Binder variants against a spore coat protein

The target is a spore coat protein from Eubacteriales.

Target sequence: MNLTQKETELLKDLKSQEELCIEKYGKYGADACDGALKNLFSSIRSTEQSHLQTVEKILRGEEVTSPAAPSAVSQTYEGAPSSCSVTEKQNDAYLCRDALAMEKHVSSLYDVSIFEFSDPVLRDTLNHIQKEEQNHGQQLYEYLAKNNMYNA

Starting minibinder: SKEEEEREELKKMFRDALEIAMRWFKFKKGDKEYGIEDPMNEFGKQRILRVIKRILKRATKKELEELREEAKKKVPKEDFPEIEKLIEEALKQ

Here is the predicted structure of the unmutated complex.
Amino acid sequence: MNLTQKETELLKDLKSQEELCIEKYGKYGADACDGALKNLFSSIRSTEQSHLQTVEKILRGEEVTSPAAPSAVSQTYEGAPSSCSVTEKQNDAYLCRDALAMEKHVSSLYDVSIFEFSDPVLRDTLNHIQKEEQNHGQQLYEYLAKNNMYNA
Amino acid sequence: SKEEEEREELKKMFRDALEIAMRWFKFKKGDKEYGIEDPMNEFGKQRILRVIKRILKRATKKELEELREEAKKKVPKEDFPEIEKLIEEALKQ
């Protein structure tokens, strides 16, 4: 498959953002106190690694197929409430908010990139990744809610 | 036919972009519920609305009326006016 120059530049930008996400989720996981939150960040990081591999495949000109399976990531966070100290929970809440902001940024980049591609298979592939970014956001909201980490 | 495939592809692009816009509406509602103020919610929404506007410029008047009815059914009532505005603007061309 031959990419236009514009399509190639967009994919390189997405690749860079996925690399940043992978690094940041590694740091979030190291910094988090609550074990359930560490597991959530690790799970999201694994999904971001899959996204990176997909973007890299497209950049190499390898064929990708339209996603057939539903997004495997559950929209529902299911973990026990944190037993960390007040200060540790405050830090965990900050990490979640920072992760949520990052997910929105990456999702926005996918949003505009999708519609610049002429190949409908590539559009569907990138749209599937965007849906998974939205699922990550939902899981972070649910973690905040379960642990009463509201900023209101 | 190729022409028919191009028309259906345009409508699919609108539907995909509309679904994305609805996710941004959901982000705004979610943040409001949790007391989060994040400028990205408006920025991300406006970016996808610009995409929708670009898609709608390529649609015929008949297609715009069809897409209006589809959006009216899919989009929550409180959010639909933002989508309808874009469709009305395209109809004036």

All structures and effects on binding here are computed predictions, not measurements.

What does W24N+G35F+R47H do to the starting design, the first parent? Binder W24 rests against target K104 and S108 and hydrogen-bonds to D111. G35 grazes target N151, while R47 hydrogen-bonds to target S108 and contacts V112.

The mutant ranks far worse and cannot be placed reliably on the target. Losing the large tryptophan is a plausible cause, though any of the edits could contribute.

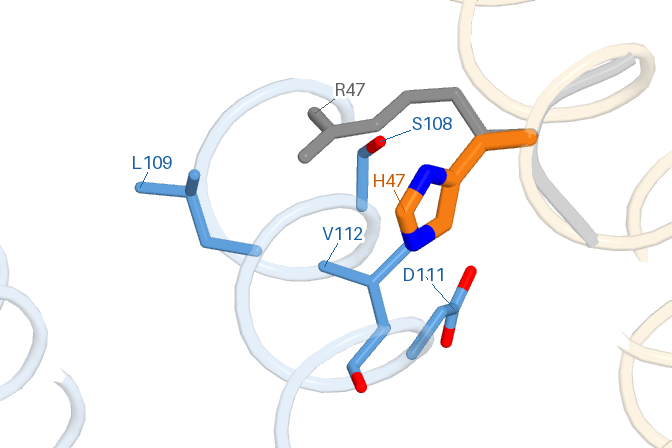
R47H overlaid on the parent's pose near target S108 and V112, with the old side chain gray, the new one orange and target residues blue. Throughout, dashed lines are the polar contacts of just the one model drawn; the text counts only contacts that most of the models share.

How does A17K fare, replacing an alanine that lies against target F115?

It ranks far worse. The lysine forms a salt bridge with target D111 and hydrogen bonds with N127 and Q130, but the binder shifts. A long, charged side chain probably cannot fit where alanine meets the aromatic ring.

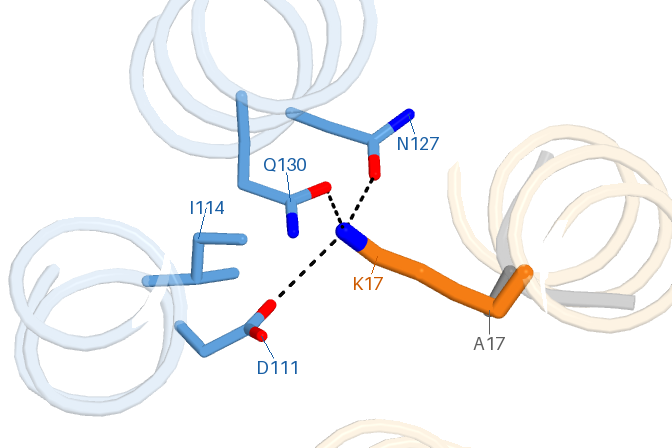
A17K near target D111, N127 and Q130, with the parent overlaid on the new pose.

What about K28L, at a position with no stable target contact?

The ranking is essentially unchanged, so the parent stays. Leucine finds no partner either, although binder W24 adds a contact with target S107.

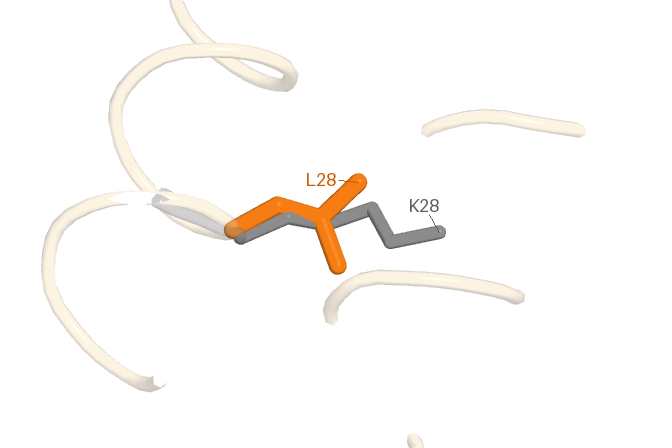
K28L, with no target residue close enough to draw.

Where does F27I+Y34L+R47E land? F27 touches target K104, Q134 and Y141; Y34 meets target Y141, A145, Y150 and the N151 backbone; R47 reaches target S108 and V112.

This mutant ranks better and becomes the parent. L34 keeps the packing against target Y141, A145 and Y150, suggesting that this patch needs no aromatic partner. Binder I27 and E47 only brush the target, so the contacts do not explain the gain.

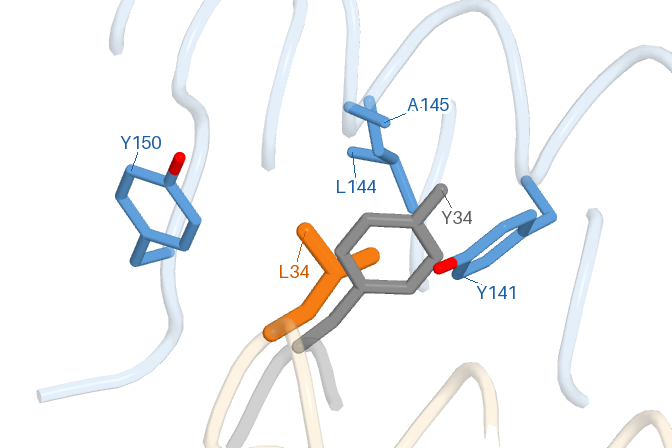
Y34L beside target Y141, L144, A145 and Y150.

What follows from M40E, given that the methionine lies against target K104 and H105?

A worse ranking follows. Glutamate still touches target K104, without forming a salt bridge, and loses H105. The likely cost is a charge partly removed from water with little in return.

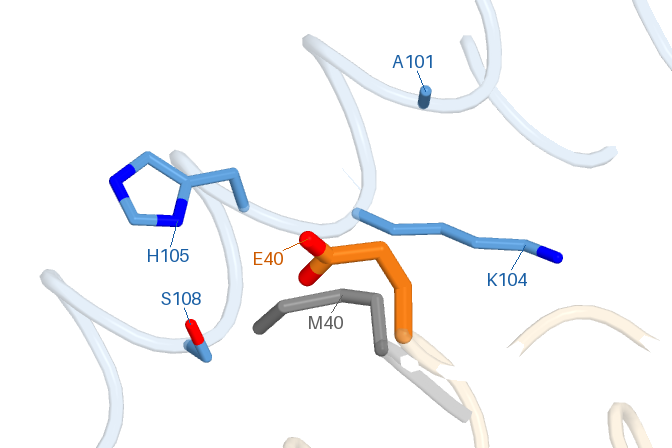
M40E beside target K104 and H105.

How does G35S compare, changing the loop glycine that grazes target N151?

It ranks worse than the parent. Serine makes no lasting target contact, and the cause is unclear. Perhaps the loop needs a backbone shape that glycine adopts more easily.

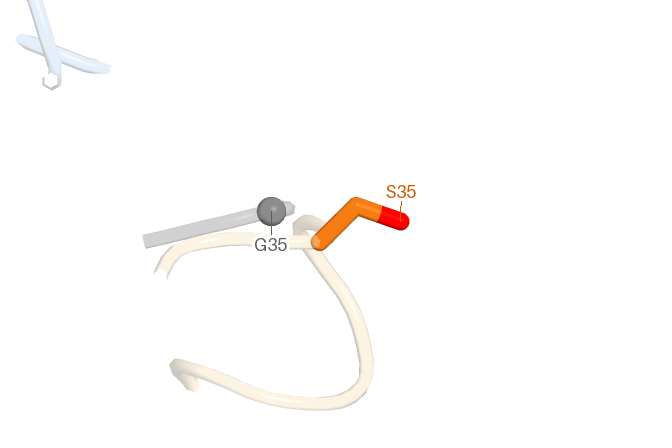
G35S, with the parent overlaid on the new pose and no target residue close enough to draw.

Binder N41 hydrogen-bonds to target K104. What happens with N41T?

The mutant ranks better, and the edit is carried forward. Threonine keeps that bond, while target Y141 trades a hydrogen bond with the binder's G30 backbone for bonds with its I27 backbone and D31. The branched side chain may subtly reseat the binder's helices.

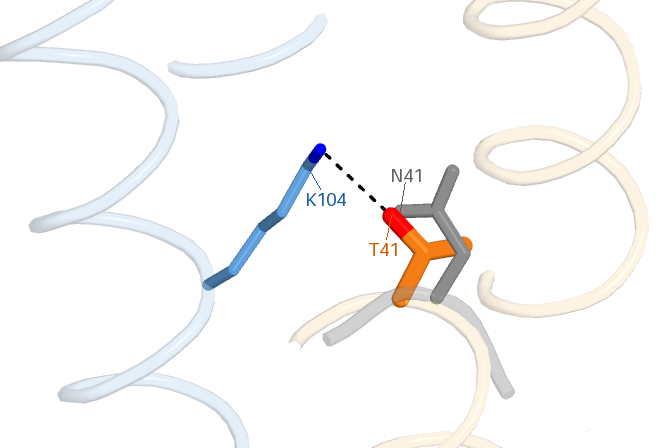
N41T beside target K104.

What comes of R23A+E47N+V51I? R23 hydrogen-bonds to target Q130 and Q134 and lies near the positive K131. E47 touches target V112, and V51 touches target F115.

Together they rank better, giving a new parent. A23 retains contact with target Q134, N47 hydrogen-bonds to target S108, and I51 stays against target F115. Less charge repulsion, the new hydrogen bond and fuller nonpolar packing could each help, but none is tested alone.

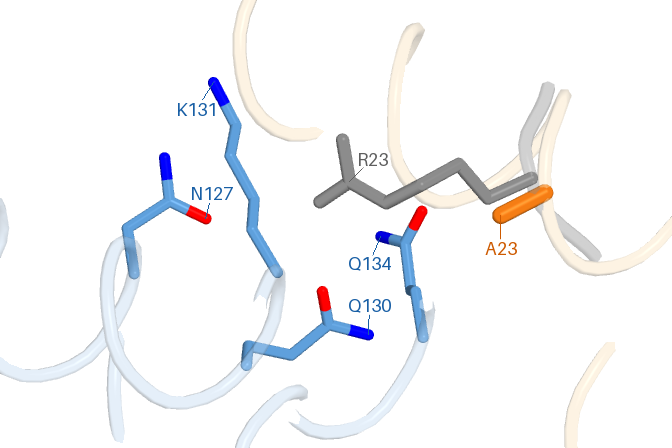
R23A near target Q130, K131 and Q134.

How does E9D+D16L+L34A do? E9 forms a salt bridge with target R123, and D16 touches target F115 near the negative D124. L34 nestles among target Y141, L144, A145 and Y150, with a backbone hydrogen bond to N151.

It ranks far worse. D9 keeps the salt bridge and L16 meets target F115 and N127, but A34 only skims target R97 and Y150. Leaving the hydrophobic patch uncovered seems the likeliest cause, although the other edits may share in it.

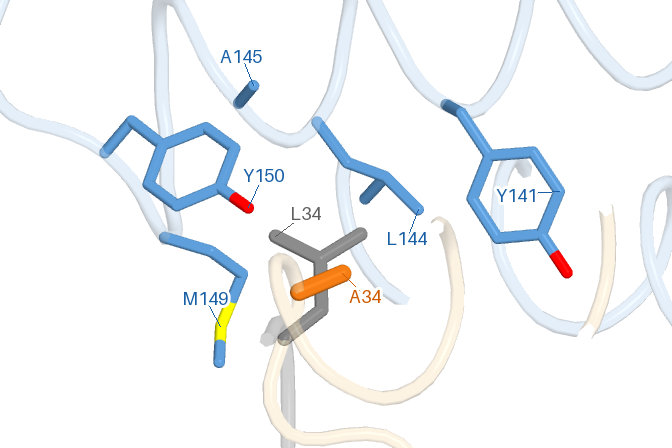
L34A beside target Y141, L144, A145 and Y150.

What is the effect of I20N+D31Y+E33Y? I20 contacts target D111, F115 and Q130. D31 has a salt bridge to target K104 and a hydrogen bond to Y141, while E33 grazes target Y150.

The combination ranks worse. N20 hydrogen-bonds to target D111 and N127, Y31 does so to target K104 and Y150, and binder Y33 has no regular partner. These bonds probably fail to repay the lost salt bridge and the reduced packing at binder positions 20 and 34.

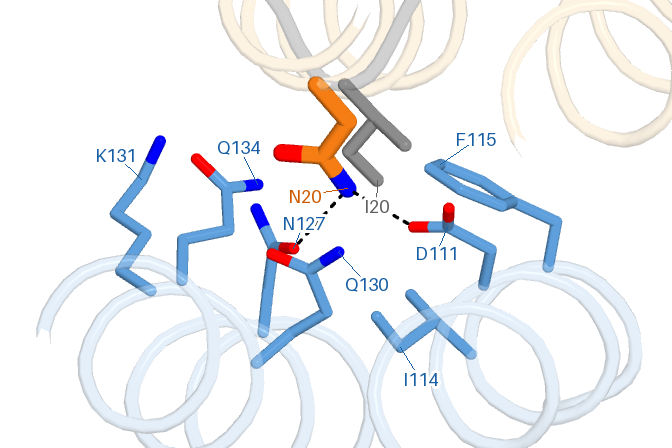
I20N near target D111, F115, N127 and Q130.

And W24T+D31N+L34M? W24 engages target K104, S108 and D111, D31 pairs with target K104 and Y141, and L34 covers the patch around target A145.

This ranks far worse, with no dependable binding arrangement from which to read contacts. Replacing both tryptophan and aspartate plausibly strips too much from around target K104, though the edits cannot be judged separately.

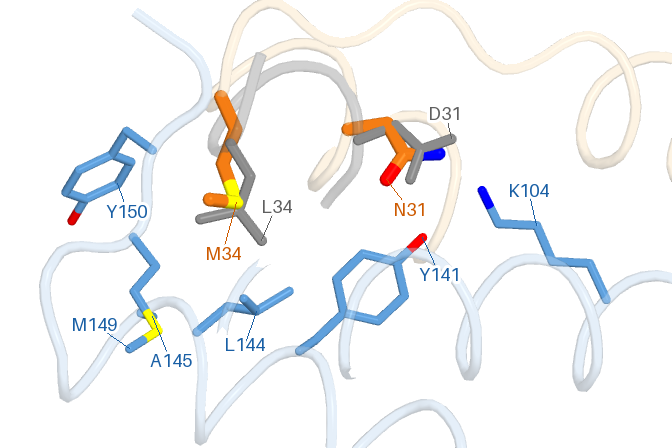
L34M and D31N overlaid on the parent's pose near target K104, Y141 and Y150.

Where does K26E+G30Q+M40G rank? K26 hydrogen-bonds to target Q138, G30 brushes target Y141, and M40 lies against target K104 and H105.

It comes out about level, and the parent is kept. E26 and G40 lose their contacts, while Q30 hydrogen-bonds to target Q138 and leans on Y141. Gains may offset losses, and glycine at position 40 brings no charge to accommodate, unlike the earlier glutamate.

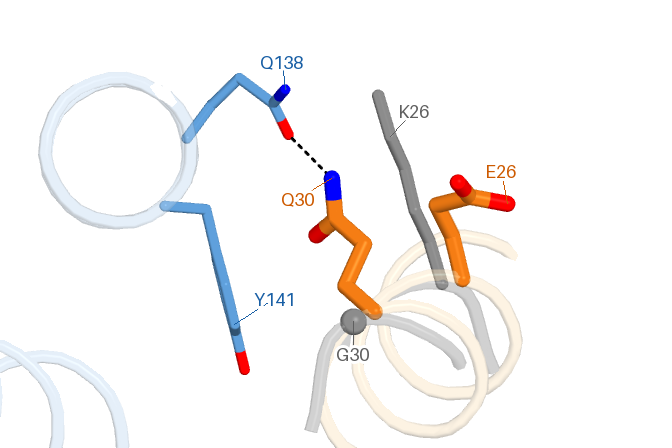
G30Q and K26E beside target Q138 and Y141.

What do the aromatic edits E9Y+M13F+R58Y bring? E9 has its salt bridge to target R123, M13 touches target F115 and R123, and binder R58 has no stable target contact.

The result ranks worse. F13 keeps methionine's partners and Y58 remains unengaged, but Y9 only grazes target R123. The missing salt bridge is a reasonable, unproven explanation.

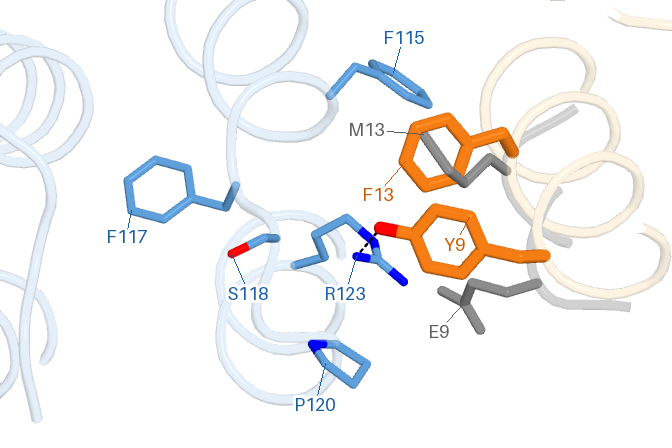
M13F and E9Y near target F115, P120 and R123.

How does W24D+I36D+D38V turn out? W24 sits by target K104, S108 and D111, I36 lightly touches the area around target L100 and L144, and D38 forms a salt bridge with target K104.

The mutant ranks far worse, and its placement is uncertain. Likely reasons include the lost ring, a negative charge introduced near target D111, and the removal of a salt bridge.

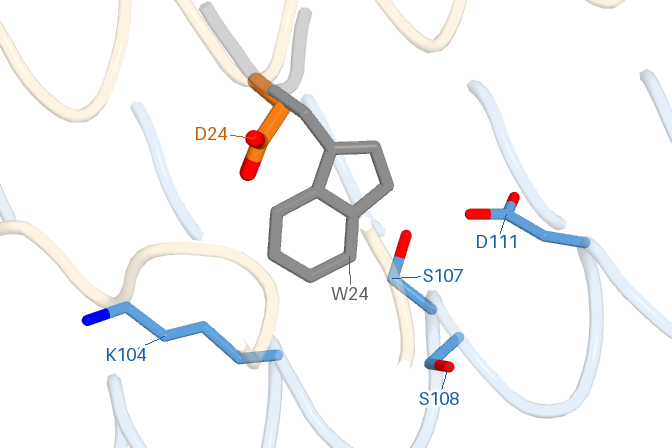
W24D overlaid on the parent's pose near target K104, S108 and D111.

What happens with M13L+A23Y+E33M? M13 contacts target F115 and R123, A23 meets target Q134, and E33 skims target Y150.

The ranking hardly moves, so the parent stands. L13 and Y23 keep the same partners, and M33 brushes target A145 and Y150. These positions appear to tolerate some variety.

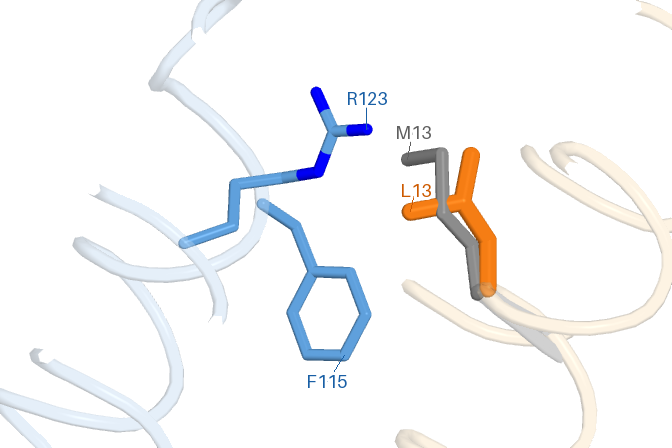
M13L beside target F115 and R123.

The best design overall carries R23A+F27I+Y34L+N41T+R47N+V51I. It ranks far better than the start, and its interface is predicted with confidence.

Final sequence: SKEEEEREELKKMFRDALEIAMAWFKIKKGDKELGIEDPMTEFGKQNILRIIKRILKRATKKELEELREEAKKKVPKEDFPEIEKLIEEALKQ

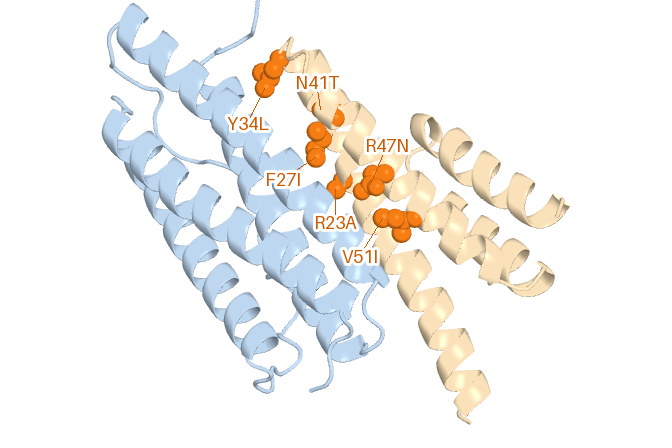
The final complex, with the target pale blue, the binder pale orange and side chains that differ from the start as orange spheres.

The predictions favor a binder that covers two nonpolar areas. Target F115 takes a small residue at binder position 17, surrounded by M13, I20, I51 and I55. The patch of target Y141, L144, A145 and Y150 takes a substantial hydrophobic residue, such as leucine, at binder position 34. Between them sits binder W24: every mutant lacking it ranks far worse, though each carries other edits too.

Among polar contacts, the predictions favor surrounding target K104 with the binder's acidic D31 and D38 and hydrogen-bonding T41, and keeping an acid at binder position 9 for target R123. They disfavor lysine at binder position 17, glutamate at 40, replacing the loop glycine at 35, and giving up nonpolar packing merely to add hydrogen bonds.